Biochemist: How does a nanobody grip a surface where greasy side chains lie among lysines and amides? That is the problem posed by a largely helical site on this RelE/StbE family addiction module toxin from the Parcubacteria group.

The target sequence is: MLSVHYHKNFKKQFKRLPKNIQNKFGMKLAAFLSESYSMELNNHSLTGEWRGHRSIDITGDIRAVYKIENETNLLVAIGSHNQLYK

The starting nanobody is: QVQLVESGGGLVQAGGSLRLSCAASGRTFSTNLLGWFRQAPGKEREFVAVVSQKSGSMDYAHSVKGRFTISRDNAKNTVYLQMNSLKPEDTAVYYCAVLNFNGPDQFEVYWGQGTQVTVSS

Structure prediction before any mutation:
């Protein structure tokens, strides 16, 4: 299974999410650790200010943002589409 | 301290169905997710399906969506995987898993011994 780490910013944002969204992240994490590019995650590269980062879908609106750093996956942000992107 | 016992594997013709069961015990681990993974020969273990203990929410790997159904009997701490329209590509050892998620730094996976599913053409 893949290796993941969490940025302090991600942890702060995560704690503010409703519990049902936190649980959904856990479910998506199970899929991510098995196959990060699986289609149900809608994994894609980001541009602009998030260049070098990737996005996965947690819910219809909630996204998690990560980057690959030293062959591990660093989760850096989580939030609604509007909170993360412009 | 979590014990997982899978059953229901076997040999089946393509297009057929199987139902896997997994009994989980060990109440000292409060489980919030139960799931199924599989490992085909020469491949890494892959996610199949997961169900939330509390909400009943479900998620599936794309390759099995519409064909497999995960379900749960809360009274028996048992999770099921109904596998329909089986294909030779579904041949694998299927593992039951307890995924104990208590936040980003507290995600643990406990595995069963696995049950063989073989789909012949």

Structural biologist: It has to cover the nonpolar patches without leaving polar groups buried and unpaired. All the structures and shifts in binding here come from computation, not measurement. Numbering runs sequentially along each chain, with no antibody scheme. Every change is in the binder, and each variant is compared with the incumbent, the best design so far.

Biochemist: What does D105P in CDR3 do to the starting design?

Structural biologist: It is predicted to bind far worse. D105 forms a salt bridge with target K11, and with proline there is no reliable pose. Losing the charge pair may be responsible, as may the constraint proline puts on the loop.

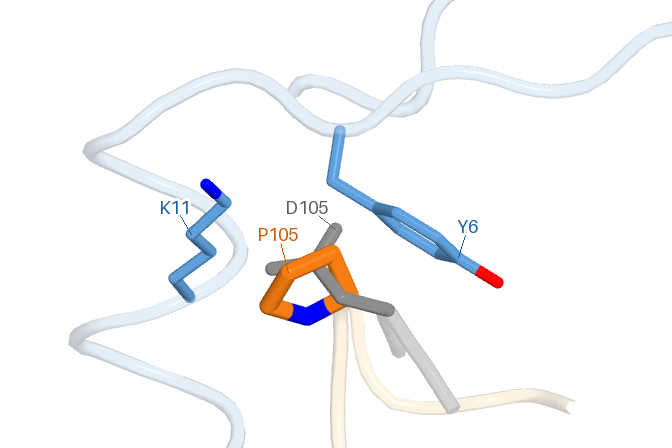
D105P near target Y6 and K11, with the old side chain gray, the new one orange and target residues blue. These views use one predicted model apiece and draw its polar contacts as dashes; only those that persist from model to model count as bonds in the text.

Biochemist: And F101R with F107W, both in CDR3?

Structural biologist: Computed binding drops sharply. F101 lies against target F14, F25, G26 and L29, and F107 against target L29 and L33. The variant has no dependable pose. A charge on that nonpolar patch and a bulkier ring beside it are both plausible causes.

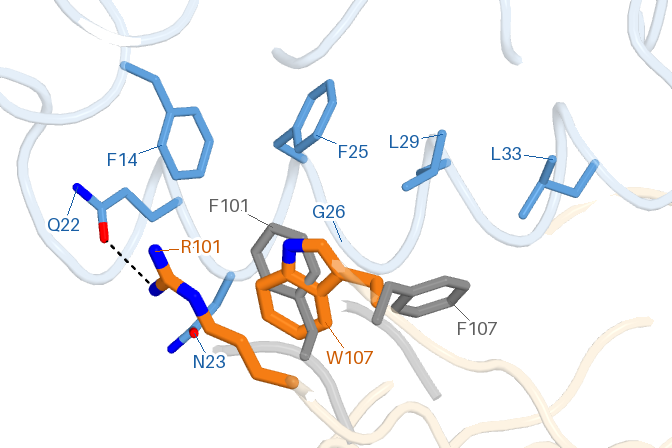
F101R and F107W with target F14, F25, G26, L29 and L33.

Biochemist: What about L33D in CDR1 together with F107V?

Structural biologist: That ranks far lower, again without a trustworthy pose. Binder L33 covers target G26 and M27, which offer a carboxylate no partner, and valine has less reach than F107. Either could be costly.

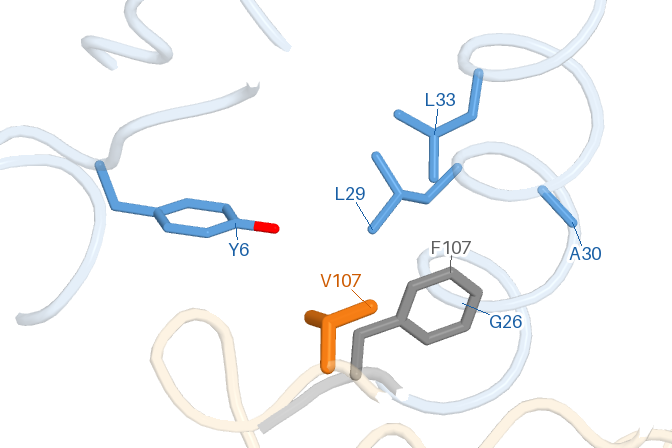
F107V with target Y6, L29, A30 and L33.

Biochemist: How do N102W and Q106G fare in CDR3?

Structural biologist: The modelled interaction gets stronger, and this becomes the incumbent. N102 had no lasting contact, whereas tryptophan lies against target Y6, K11, F14 and K15. Its broad ring suits both aromatics and lysine's hydrocarbon stem. The pose shifts: F101 gains a backbone hydrogen bond to target Y6, while binder D59 and H62 lose their contacts. Position 106 makes no stable contact before or after, but glycine may let the loop adjust, so the credit can't be assigned.

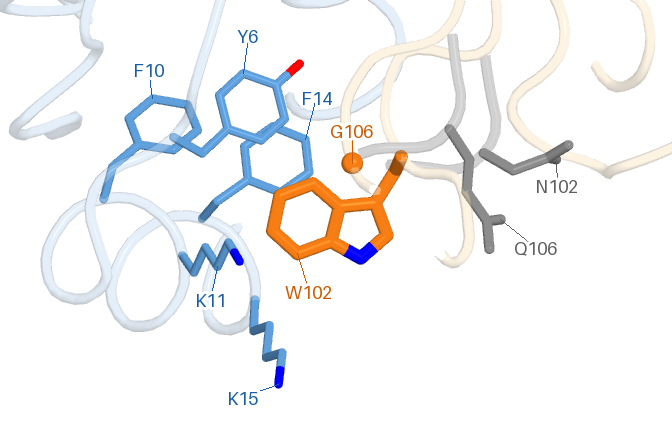
N102W and Q106G with target Y6, F10, K11, F14 and K15.

Biochemist: Moving to CDR2, what of Q53P and S57D?

Structural biologist: This variant is predicted to bind better, and both changes are kept. Q53 had no consistent partner, but proline rests on target N23. S57 only grazed target N23 and M27, while aspartate sits against M27 and forms a salt bridge with target K24. A stiffer loop, the charge pair or both could help.

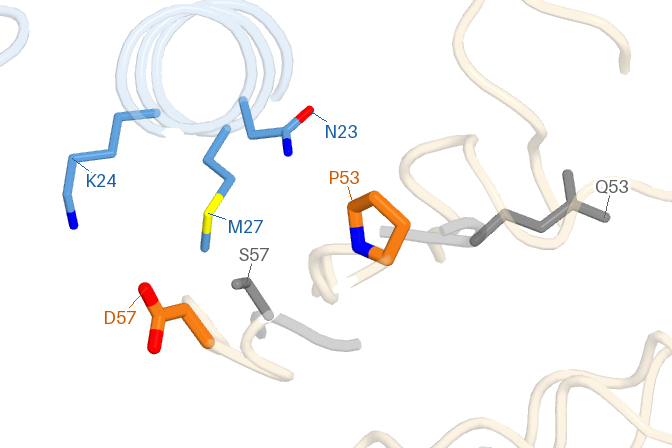
Q53P and S57D with target N23, K24 and M27.

Biochemist: What happens with F101L?

Structural biologist: Computed binding goes up, giving a new incumbent. Leucine keeps the backbone hydrogen bond to target Y6 and the packing on target F14 and Q22, but gives up F25 and G26. Its neighbour W102 trades target Y6 and K11 for packing and a hydrogen bond with Q22. I infer that the smaller side chain lets the two settle better together.

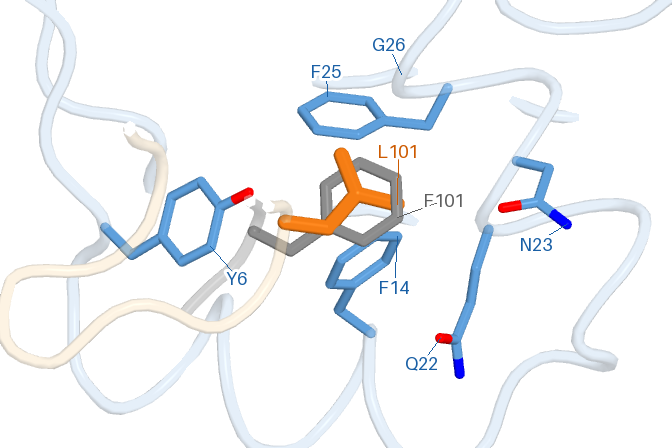
F101L with target Y6, F14, Q22, F25 and G26.

Biochemist: And the same swap at the other CDR3 phenylalanine, F107L?

Structural biologist: It ranks lower. F107 now spans target Y6, L29 and L33. Leucine holds the latter two and gains packing and a backbone hydrogen bond with target V4, but leaves Y6. Binder L33, F37 and P53 also lose contacts. The aromatic ring seems to seat the whole interface better.

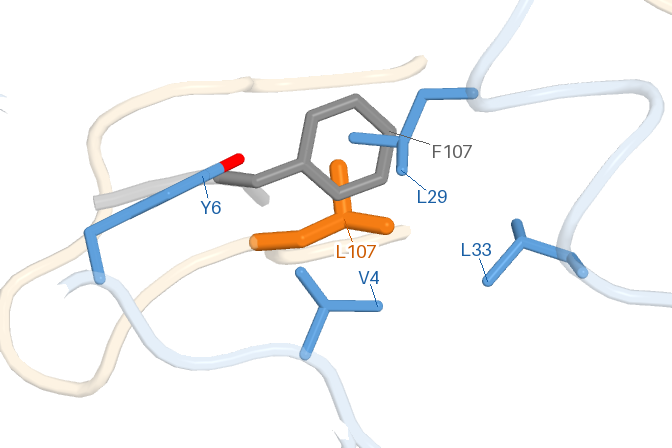
F107L with target V4, Y6, L29 and L33.

Biochemist: What does L33F do in CDR1?

Structural biologist: The modelled interaction weakens. The ring keeps target G26 and M27 and adds N23, but P53 loses that same asparagine, framework F37 loses target A30, and L101 loses target F14. The extra bulk may displace useful packing.

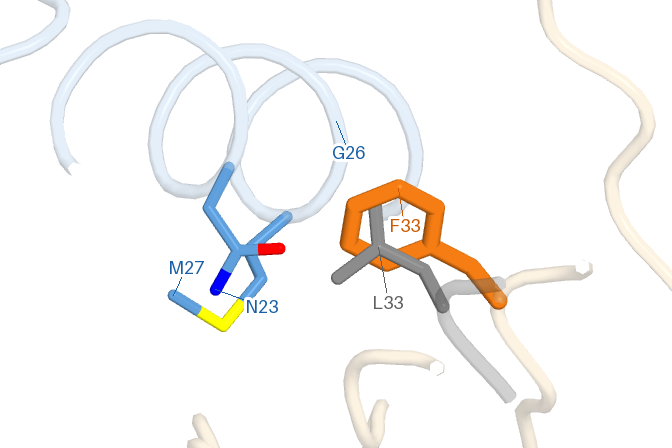
L33F with target N23, G26 and M27.

Biochemist: How does D105P fare on the present incumbent?

Structural biologist: It is predicted to bind worse. D105 by now only brushes target H5, so there is no salt bridge to lose. Proline packs against H5, but W102 loses its hold on target Q22, suggesting that proline reshapes the loop.

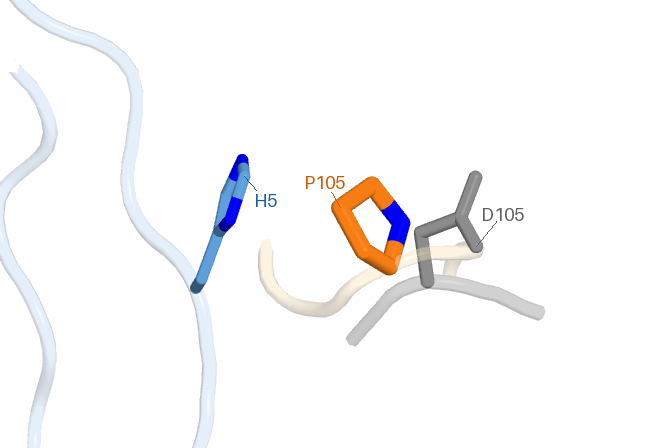
D105P beside target H5.

Biochemist: And D105P combined with F107L?

Structural biologist: Computed binding goes down. Proline finds no regular partner, and leucine moves to target Y6, F10 and F14, abandoning L29 and L33, which F107 covered. W102 also loses target K15. Touching Y6 is apparently not enough at position 107.

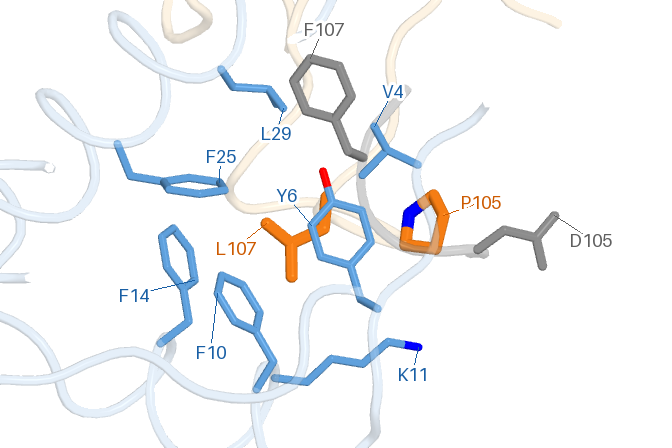
D105P and F107L with target Y6, F10, F14 and L29.

Biochemist: What about D105N?

Structural biologist: It ranks about level, so the incumbent stays. Asparagine merely skims target V4, H5 and Y6, much as aspartate skimmed H5, though W102 loses packing on target Q22. The negative charge looks dispensable in this pose.

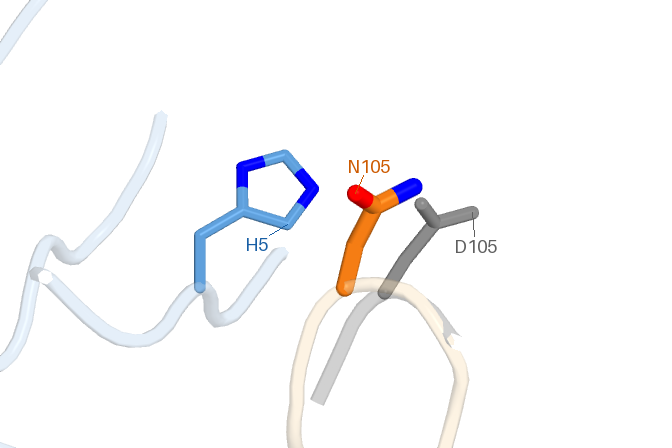
D105N beside target H5.

Biochemist: How about P53S with F107I?

Structural biologist: The modelled interaction gets much weaker. Serine loses proline's contact with target N23. Isoleucine behaves as leucine alone did, keeping target L29 and L33 and swapping Y6 for V4. Binder F37 and D57 lose packing too. Both changes may contribute.

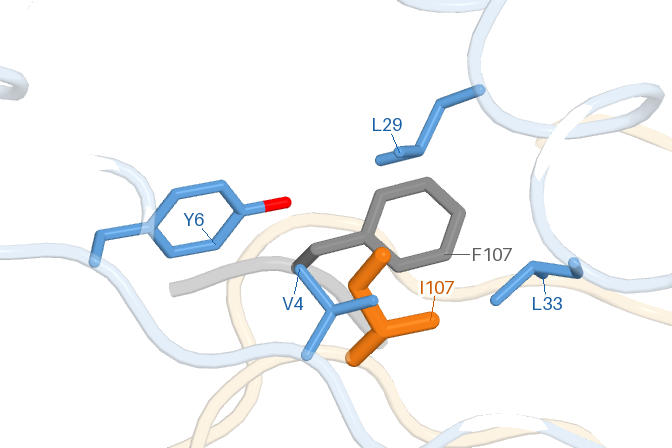
F107I with target V4, Y6, L29 and L33.

Biochemist: And L101I?

Structural biologist: Computed binding is essentially unchanged, and leucine stays. Isoleucine makes the same backbone hydrogen bond to target Y6 and covers the same F14 and Q22. Where the side chain branches seems to matter little.

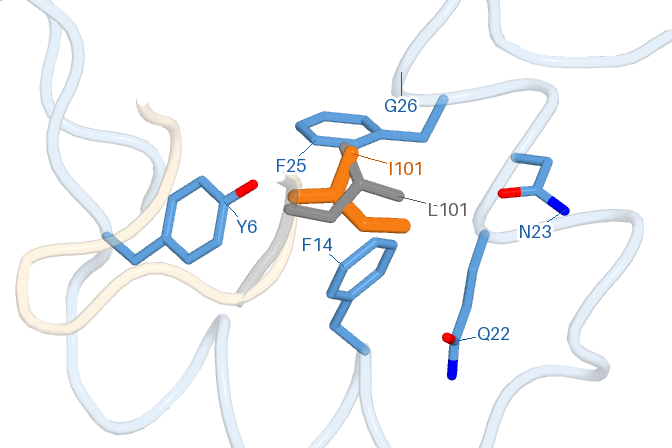
L101I with target Y6, F14 and Q22.

Biochemist: What comes of S52D in CDR2 with D105P?

Structural biologist: The pair ranks far lower. S52 lightly touches target N23 and M27. Aspartate hydrogen-bonds to N23, and proline meets target H5, but P53 loses N23, F37 loses target A30 and L101 loses target F14. The drop exceeds that for D105P alone, so aspartate probably adds a cost, perhaps by partly burying its charge.

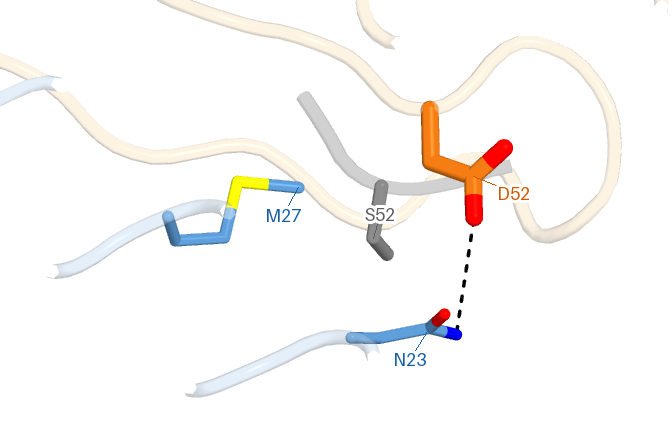
S52D with target N23 and M27.

Biochemist: And L33F with D105P?

Structural biologist: It is predicted to bind about as well as the incumbent, which stays. As they do separately, the ring adds target N23 and proline meets target H5. Binder S55 and D57 gain hydrogen bonds to N23, while framework F37 and R45 lose packing. Each change alone ranks lower, and the contacts don't explain why the pair breaks even.

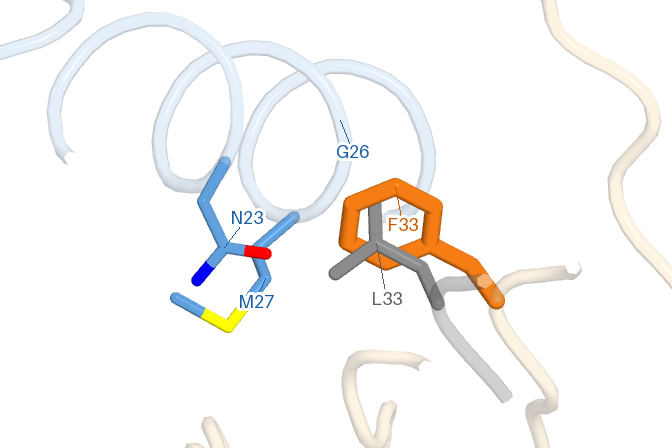
L33F with target N23, G26 and M27.

Biochemist: What if L33F comes with N100D in CDR3?

Structural biologist: Computed binding falls. Position 100 has no persistent target contact with either side chain. The ring again reaches target N23, while P53 loses it and F37 loses target A30. This resembles L33F alone, with no sign that aspartate compensates.

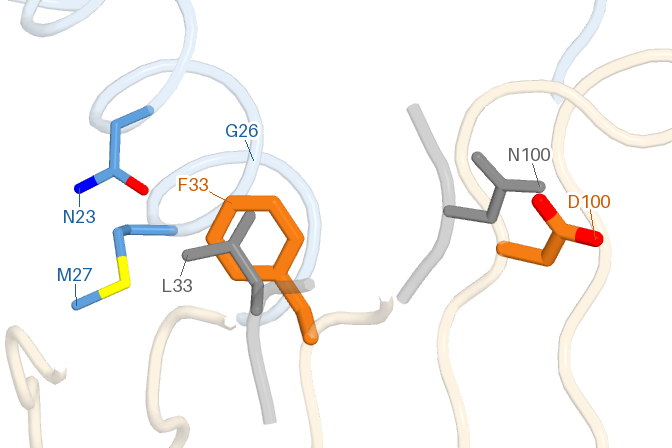
L33F and N100D with target N23, G26 and M27.

Biochemist: How do G106E and F107T come out?

Structural biologist: They are predicted to bind much worse. Glycine scarcely met target Y6, and glutamate lies against target H5. Threonine hydrogen-bonds to Y6 but loses the ring's packing on Y6, L29 and target L33. A small polar group is probably poor cover there, though losing glycine's flexibility may also count.

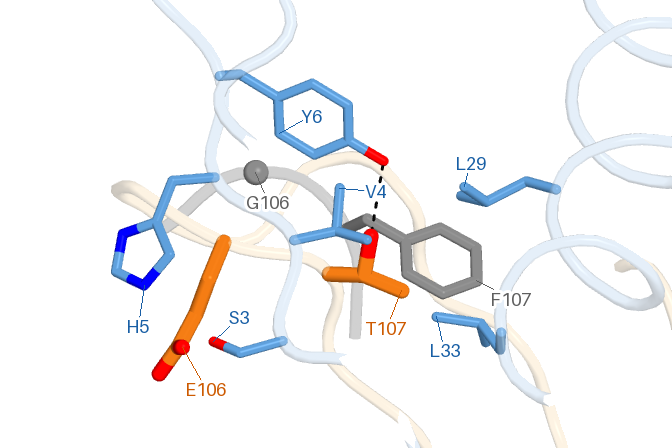
G106E and F107T with target H5, Y6, L29 and L33.

Biochemist: What about V50I and S52K in CDR2?

Structural biologist: The variant ranks far lower, and no credible pose emerges. V50 sits on target M27 and A30, with S52 at the edge of M27. Both replacements are larger, so crowding is plausible, and lysine may also be repelled by nearby target K24.

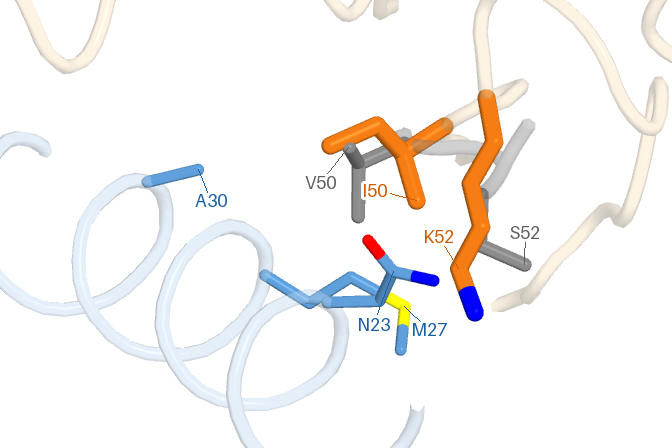
V50I and S52K with target N23, M27 and A30.

Biochemist: And L101F with W102R?

Structural biologist: The modelled interaction becomes far weaker. Phenylalanine returns to target F14, F25, G26 and L29, without the hydrogen bond to Y6. Arginine keeps none of tryptophan's contacts with target F14, K15 and Q22. Since F101 held that hydrogen bond when W102 was beside it, I suspect arginine, a cation among target lysines, does much of the damage.

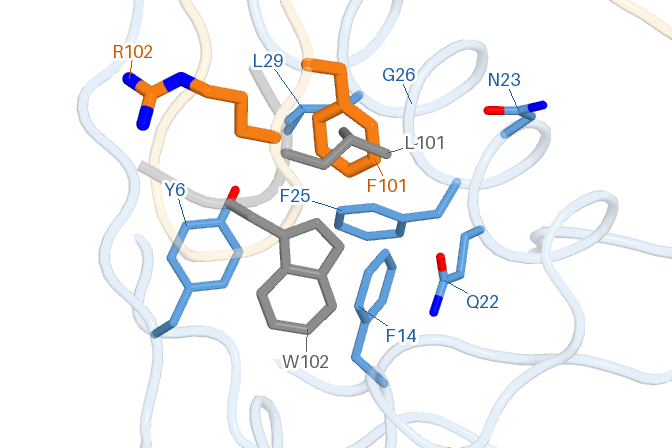
L101F and W102R with target Y6, F14, Q22, F25 and L29.

Biochemist: Which design comes out best overall?

Structural biologist: The one carrying Q53P, S57D, F101L, N102W and Q106G. It is predicted to bind far better than the start, with a confidently modelled interface.

Its sequence is: QVQLVESGGGLVQAGGSLRLSCAASGRTFSTNLLGWFRQAPGKEREFVAVVSPKSGDMDYAHSVKGRFTISRDNAKNTVYLQMNSLKPEDTAVYYCAVLNLWGPDGFEVYWGQGTQVTVSS

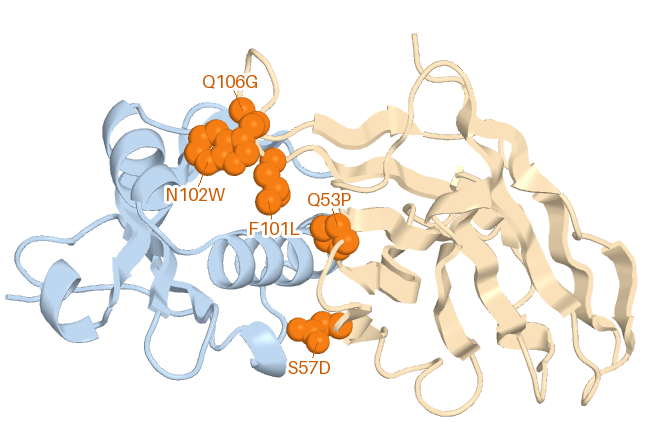
The final complex, with the target pale blue, the binder pale orange and side chains that differ from the start as orange spheres.

Biochemist: So what does this target want from a binder?

Structural biologist: The predictions favor well-fitted nonpolar cover, especially from CDR3. That means leucine or isoleucine at 101 against target F14 and Q22, with a backbone hydrogen bond to Y6. It means tryptophan at 102 across target F14, K15 and Q22, and phenylalanine at 107 over target Y6, L29 and L33. Binder L33, V50 and L99 cover the helix around target M27 and A30, supported by framework F37 and F47, while F37, R45 and W111 meet target M1.

G106, P53 and D57 belong to the favored design, though none is isolated by a variant, and D57's salt bridge is absent from the final model. Position 105 accepts aspartate or asparagine.

The predictions generally disfavor proline at 105, smaller side chains at 107 and extra bulk at binder position 33. Variants with a charge at 33, 52, 101 or 102 all rank far lower, though each carries a second change. Above all, they argue against gaining a hydrogen bond or a fresh contact at the price of established packing.